# Substitutions in a nanobody designed against a phasin protein

Target, a phasin protein: MSDNLPWSEQFRIVAKQWVDADAAATILEDTKSAVMAERMLGLGEMAVNKAEALVKASPEWKRHVESIVNARRAANRLKVQMEYLRMKFSEWQSHEATKRTEARL

Starting binder, a nanobody (VHH): QLQLVESGGGLVQAGGSMRLSCAASGSIIGYVMGWHRQAPGKQRELVAAIKGEATAYDDSVKGRFTISRDNTKNTVYLQMNSLKVEDTAVYYCARYTSGRRGGSAYWGQGTQVTVSS

A model of the two together, with the target as the first chain:
């Protein structure tokens, strides 16, 4: 992230990225069950709990779930970065208030 | 009941472009719409999904594929650029039901995309 931008502009950029990442993660989370169901059907005729167990054990399903978790992690990292920028501004405000108080003495 | 009809598939050379369309017989507003693909001998995999203005992509297609929609035509598109041989698959359109735990979708019949080297 460019350190020469105003903090408000840095926040705006990260917030937009967070909105996009959060929406993408939500879409993937909302489609997980449909992907599971389709993969179970692809195994052909068998008991439902056996089909579910086979899909859950597959490397392909594990990679699919990992991609969903990674999308959520990416959104969470951006949210933490937004909180960092907020904390940075709050610290600056506190230092400015202290300087004004000391100048009055 | 809801019908989804894919079109636009065919044969294309590697590095080429192709646009798929999915016409829905009912409204797509408020629903997650998606494109999946299934290559021979492989599991059906999510390629891209859209809800409102928000999109999600599989990592293997990011930067090359773009999902979009036209609500007035009840149509979802997949613009595919910089096509690779590994993109060869039957592409399916889906409209998802609500909720992560409610786990179903309406599916189209699929359209074949073949990328030749």
């Amino acid at each position: 992230m460019s350190d020469n931008l105003p903090w408000s502009e840095q926040f705006r950029i990260v917030a937009k990225q967070w909105v996009d990442a959060d929406a993408a993660a939500t879409i993937l989370e909302d489609t997980k069950s449909a992907v599971m169901a389709e993969r179970m059907l692809g195994l052909g005729e068998m008991a439902v709990n056996k089909a579910e167990a086979l899909v859950k054990a597959s490397p392909e399903w594990k990679r699919h779930v990992e991609s969903i978790v990674n999308a959520r992690r990416a959104a969470n990292r951006l949210k933490v970065q937004m909180e960092y920028l907020r904390m940075k501004f709050s610290e600056w405000q506190s230092h400015e208030a202290t300087k004004r108080t000391e100048a009055r003495l | 009941q809801l019908q989804l009809v894919e079109s636009g598939g065919g044969l294309v050379q590697a590095g080429g472009s192709m646009r798929l369309s999915c016409a829905a017989s009912g409204s797509i507003i408020g629903y997650v719409m998606g494109w999946h693909r299934q290559a021979p001998g492989k599991q059906r995999e999510l390629v891209a999904a859209i809800k409102g203005e928000a999109t999600a992509y599989d990592d293997s297609v990011k930067g090359r594929f773009t999902i979009s929609r036209d609500n007035t035509k009840n149509t979802v598109y997949l613009q595919m650029n910089s096509l690779k041989v590994e993109d060869t698959a039957v592409y399916y359109c889906a409209r998802y039901t609500s909720g992560r735990r409610g786990g179903s979708a309406y599916w189209g019949q699929g359209t074949q995309v073949t990328v030749s080297s």

The site is a helical surface of the target, running from A23 to R39 and including E60. In the starting binder, K51 of CDR2 lies against target I27, and A56 against A24, I27 and L28. Y96 of CDR3 rests on target T31 and A34. From the framework, W107 touches target E38, R44 forms a salt bridge with E38 and a backbone hydrogen bond with R39, and Q43 hydrogen-bonds to R39 and contacts E60.

Residues are numbered sequentially along each chain, not by an antibody scheme, and every substitution is in the binder. All structures and outcomes here are computed, and none is measured. Each round modifies the incumbent, the best design so far, and is compared with it.

Round 1. With G52→D/Y96→A, the modelled interaction gets much weaker. Binder G52 in CDR2 has no stable target contact, whereas Y96 covers target T31 and A34. Losing the aromatic ring is a plausible cause, but the variant cannot be placed reliably and the two substitutions are not separated. The start remains the incumbent.

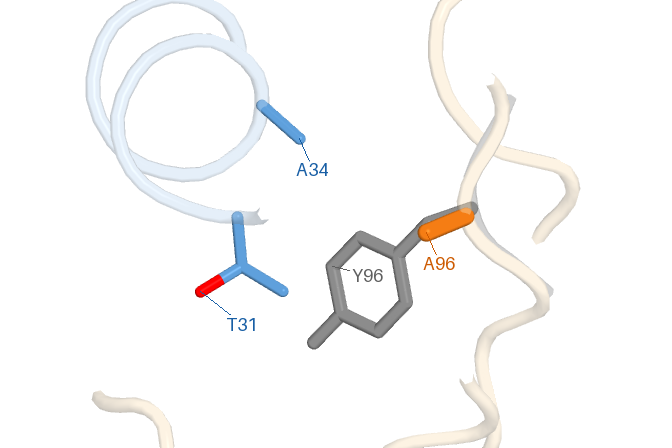
Binder Y96→A on the incumbent's pose, with the old side chain in gray, the new one in orange and target T31 and A34 in blue. Only one of the repeated predictions is pictured each time, with dashes for its possible hydrogen bonds; the text counts only contacts that most of the models share.

Round 2. A56→Y in CDR2 is predicted to weaken binding greatly and is dropped. Tyrosine keeps alanine's contacts with target I27 and L28 but loses A24. Farther away, binder Q43 leaves target E60 and binder R44 loses its backbone hydrogen bond with R39. The ring may be too bulky for this hydrophobic patch, shifting the whole binder.

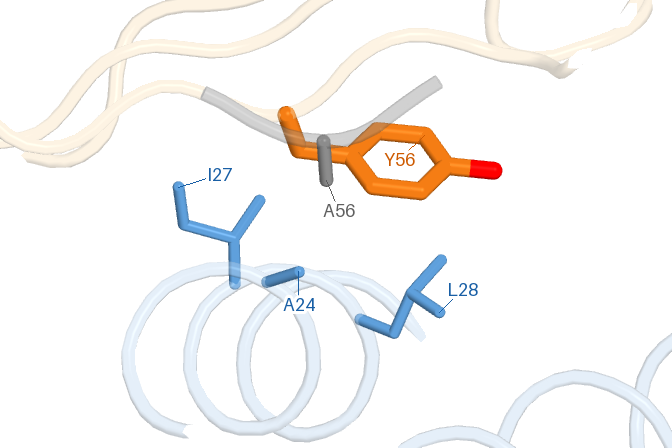
Binder A56→Y beside target A24, I27 and L28.

Round 3. Predicted affinity falls with T55→N/G103→A, and neither is kept. In CDR2, asparagine grazes target A24 and I27 just as threonine does. In CDR3, alanine gives up glycine's marginal contact with target S33, A34 and A37, and binder Q43 again leaves target E60. These small differences do not show which substitution is responsible.

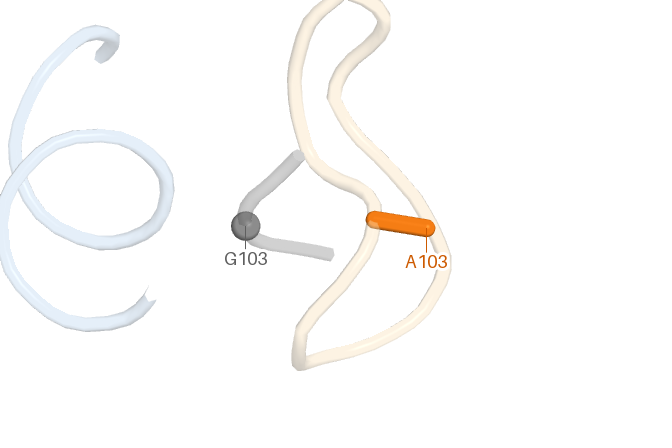
Binder G103→A, with the earlier binder laid onto the new pose and no target residue near enough to draw.

Round 4. The A49→Y variant is far less likely to bind, by the model, and is set aside. The original CDR2 alanine only brushes target I27, and the variant has no dependable bound structure. There may be too little room here for an aromatic ring.

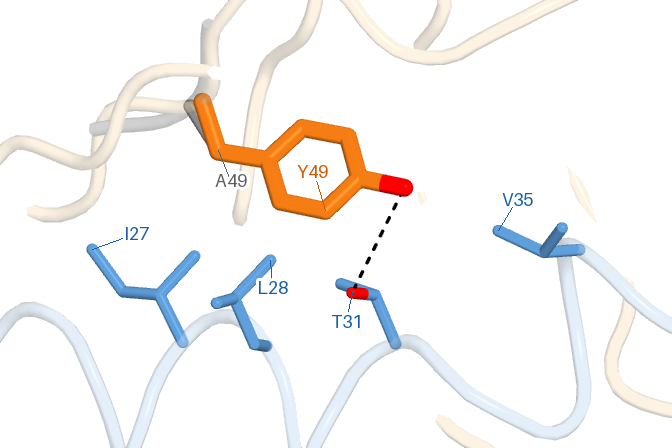
Binder A49→Y with target I27, L28, T31 and V35.

Round 5. Y96→L/G99→E, both in CDR3, makes the modelled interaction weaker. Leucine retains tyrosine's contacts with target T31 and A34. Where glycine only skims target D30, glutamate lies against D30 and S33 and hydrogen-bonds to S33 and to the backbone of D30, K32 and S33. Binder Q43 loses its hydrogen bond to target R39. The added contacts do not explain the result; possible costs are the smaller side chain at 96 and a negative charge beside target D30. The start is retained.

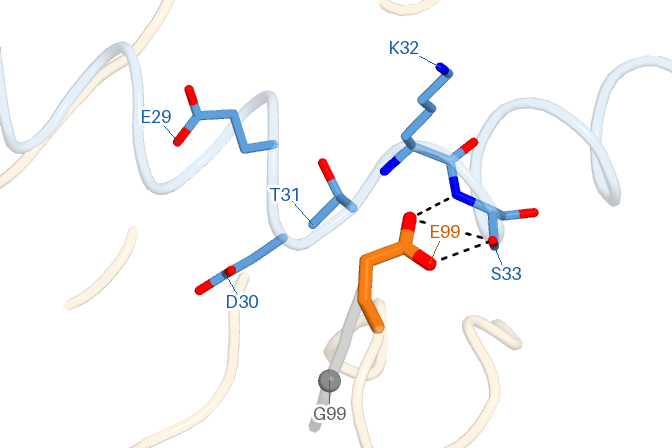
Binder G99→E alongside target E29, D30, T31, K32 and S33.

Round 6. Predicted affinity falls sharply with A54→L/R101→K, so the incumbent is unchanged. Both original residues are peripheral: A54 in CDR2 lightly touches target A23 and I27, and R101 in CDR3 just reaches target S33. The model cannot settle on a placement for the variant, leaving the cause unresolved.

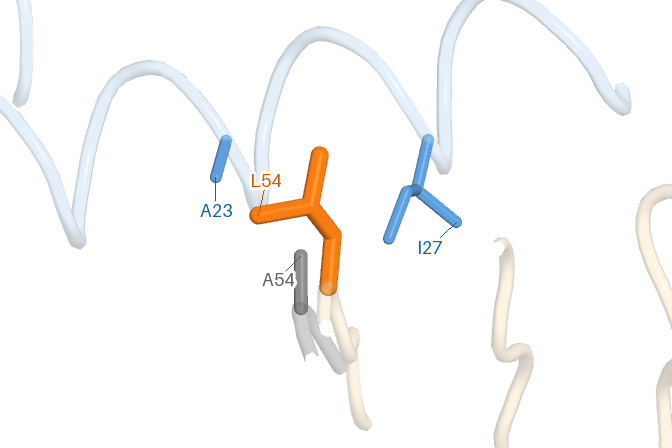
Binder A54→L near target A23 and I27.

Round 7. Y96→A/T97→S is predicted to weaken binding severely and is discarded. The tyrosine that covers target T31 and A34 is removed, while its CDR3 neighbor T97 has no persistent contact to lose. No reliable complex results. Rounds 1 and 7 share Y96→A, which points to the tyrosine, although neither tests it alone.

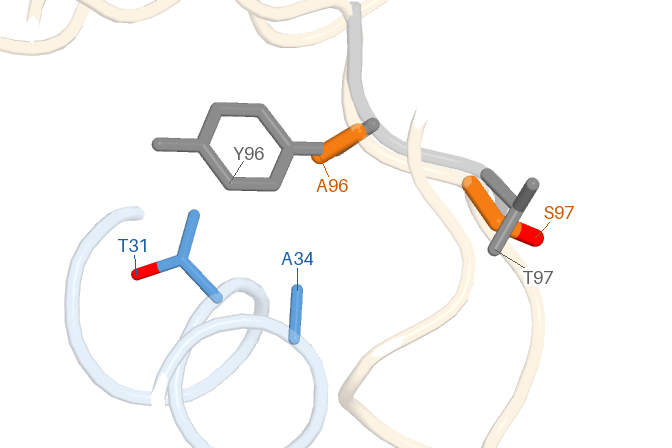
Binder Y96→A/T97→S on the incumbent's pose, with target T31 and A34.

Round 8. With V32→A/T97→G, the modelled interaction gets stronger. Position 32 in CDR1 exchanges faint contacts with target I27 and T31 for a faint one with D30, and position 97 still makes no steady contact. Elsewhere, binder K51 gains a salt bridge with target D30 and binder A54 settles against target A23, while binder Q43 loses its hydrogen bond to R39. The smaller side chains may let CDR2 sit more favorably on the helix, though neither can be credited alone. This variant becomes the incumbent.

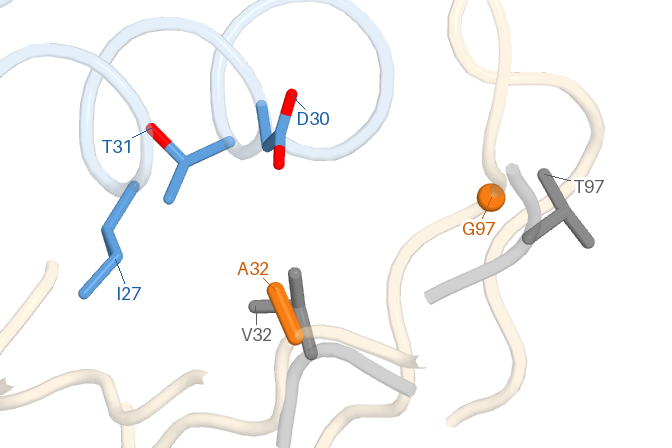
Binder V32→A/T97→G with target I27, D30 and T31.

Round 9. K51→V/A54→L leaves the binder far less likely to bind, by the model, and is not adopted. Its position on the target is uncertain. Valine cannot replace lysine's salt bridge with target D30 and has less reach toward I27, while leucine may crowd target A23, where alanine fits. A54→L also appears in round 6, so the lost charge need not be the whole explanation.

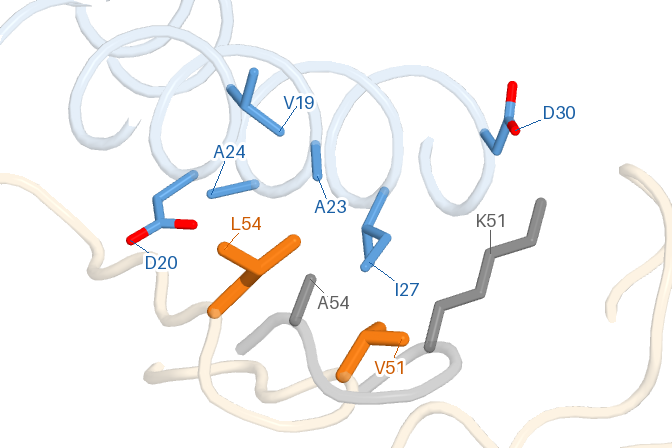
Binder K51→V/A54→L with target V19, D20, A23, A24, I27 and D30.

Round 10. T55→I lowers predicted affinity, and threonine stays. Both side chains make only glancing contact with target A24 and I27, so the extra hydrophobic surface brings no closer packing. A salt bridge appears between binder E45 and target R63, and the contacts do not account for the decline.

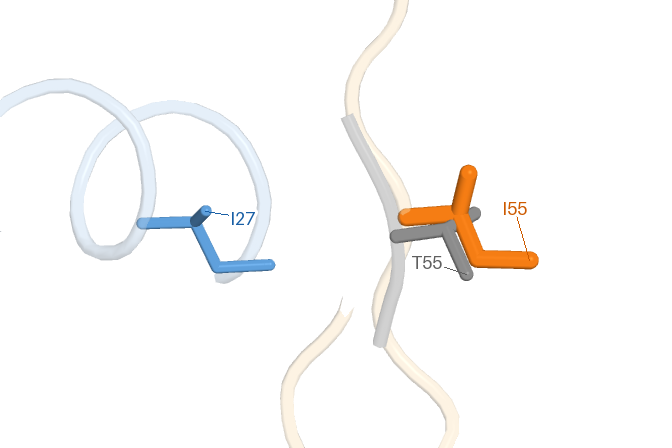
Binder T55→I beside target I27.

Round 11. The modelled interaction gets far weaker with S104→P, which is rejected. This CDR3 serine has no lasting target contact, yet the variant cannot be positioned with confidence. Proline restricts the backbone and removes an amide hydrogen, so it may disturb the shape of the loop.

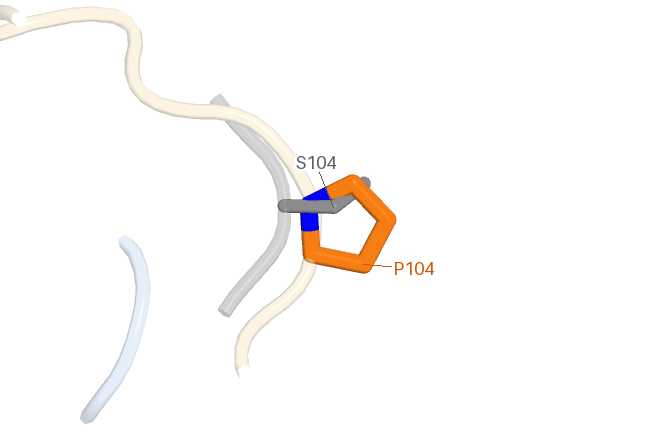
Binder S104→P, with no target residue near enough to draw.

Round 12. Predicted affinity rises with S98→H/G99→A. Neither CDR3 position holds a steady target contact in the incumbent. Histidine now grazes target D30, and alanine rests against E29 and makes a backbone hydrogen bond with D30. Alanine may steady the loop without the negative charge introduced in round 5, but its effect is not separated from that of histidine. Both are carried forward, together with V32→A/T97→G.

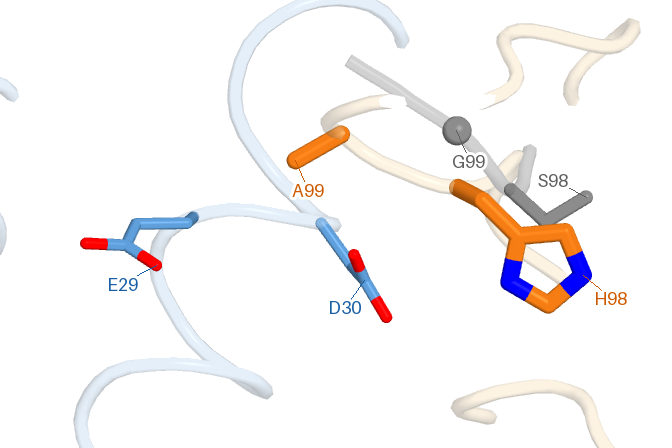
Binder S98→H/G99→A with target E29 and D30, the earlier binder laid onto the new pose.

Round 13. G30→D/H98→F is predicted to weaken binding greatly, and the incumbent stands. Binder position 30 in CDR1 has no steady contact as either residue, and phenylalanine brushes target D30 as histidine does. The contact changes are in the framework: R44 loses its salt bridge with target E38 and its backbone hydrogen bond with R39, and Q43 leaves target E60. Binder H36 and Q43 gain hydrogen bonds to target E38 and R39, respectively, which apparently do not compensate. Which substitution drives this rearrangement is unclear.

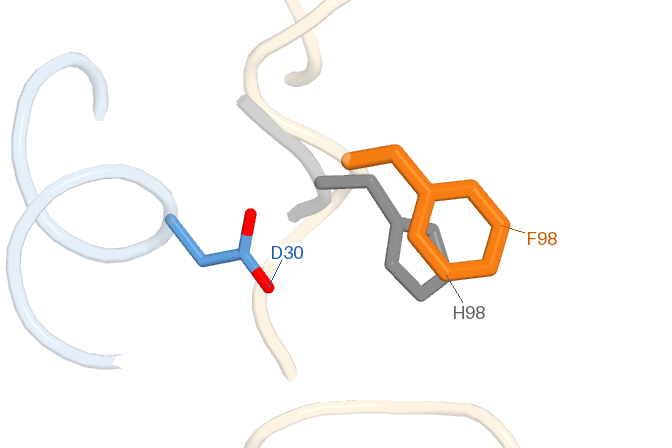
Binder H98→F next to target D30.

Round 14. A56→L/G97→T makes the design less likely to bind, by the model, and neither is retained. In this incumbent A56 lies against target L28 alone, and leucine adds I27. The restored threonine at 97, like glycine, scarcely reaches target D30. Binder K51 gains contact with target T26 and binder H36 with E38, but R44 and Q43 lose the same interactions as in round 13. Added bulk at either position may displace the framework.

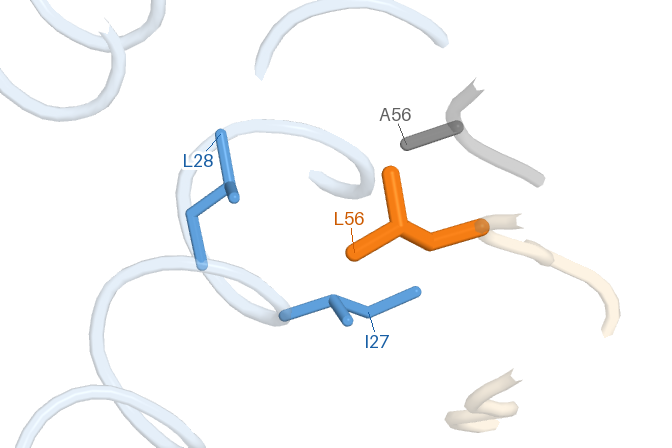
Binder A56→L with target I27 and L28.

Round 15. The modelled interaction gets stronger with A56→V, which joins the incumbent. Contact moves from target L28 to A24 and I27, and binder W107 gains a hydrogen bond to the backbone of target A34. As the only substitution, valine can take the credit. Its short, branched side chain probably fills the hydrophobic patch better than alanine, without the framework losses that accompany tyrosine and leucine.

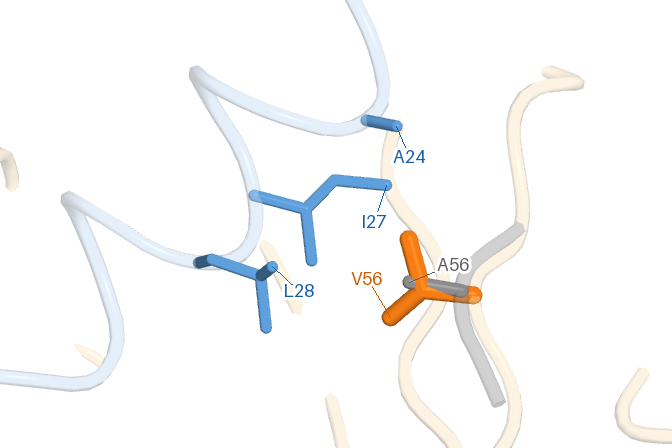
Binder A56→V with target A24, I27 and L28.

Round 16. Predicted affinity falls steeply with Y96→V/G97→R, and the pair is dropped. In the incumbent, Y96 spans target D30, T31 and A34, and G97 just touches D30. The variant yields no trustworthy complex. Valine probably covers too little of the helix, and arginine, although opposite in charge to D30, may not fit in place of glycine.

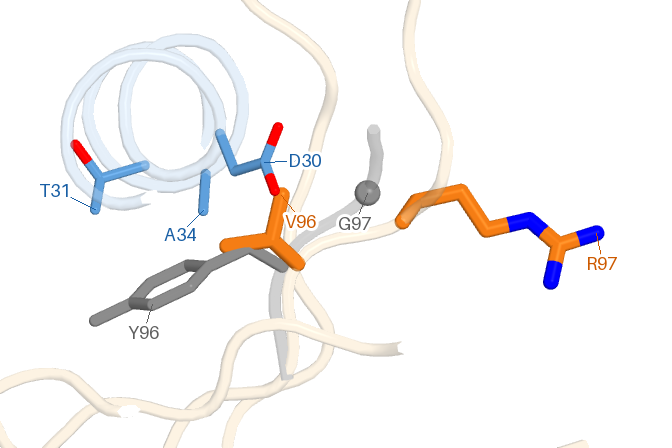
Binder Y96→V/G97→R on the incumbent's pose, with target D30, T31 and A34.

The best design overall is that of round 15, carrying V32→A/A56→V/T97→G/S98→H/G99→A. Its predicted binding is far stronger than that of the start, and its interface is modelled with confidence.

Final binder: QLQLVESGGGLVQAGGSMRLSCAASGSIIGYAMGWHRQAPGKQRELVAAIKGEATVYDDSVKGRFTISRDNTKNTVYLQMNSLKVEDTAVYYCARYGHARRGGSAYWGQGTQVTVSS

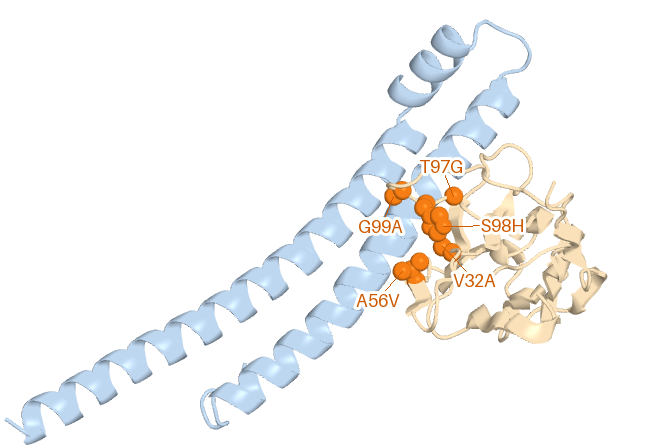
The final complex, with the target in pale blue, the binder in pale orange and side chains that differ from the start as orange spheres.

Against this target, the predictions favor a compact hydrophobic side chain at binder position 56, where valine meets target A24 and I27. They favor lysine at 51, which lies along target I27 and pairs with D30, and tyrosine at 96, which covers target D30, T31 and A34. Every variant replacing K51 or Y96 fares worse in the model, though each also carries a second substitution. Small residues at binder 32 and 97 are favored as a pair, as is histidine at 98 with alanine at 99, which contacts target E29 and hydrogen-bonds to D30.

The framework carries much of the remaining interface. The favored arrangement keeps the positive charge of binder R44 on target E38, binder Q43 against target E60, and the broad ring of binder W107 over target A34 and E38, with A105 of CDR3 also resting on A34.

The predictions disfavor tyrosine at binder 49 or 56, isoleucine at 55 and proline at 104. Less certainly, because these occur only in pairs, they disfavor leucine at 54 and a smaller side chain at 96. Extra contacts alone do not ensure higher predicted affinity, especially when they come at the expense of those made by binder R44.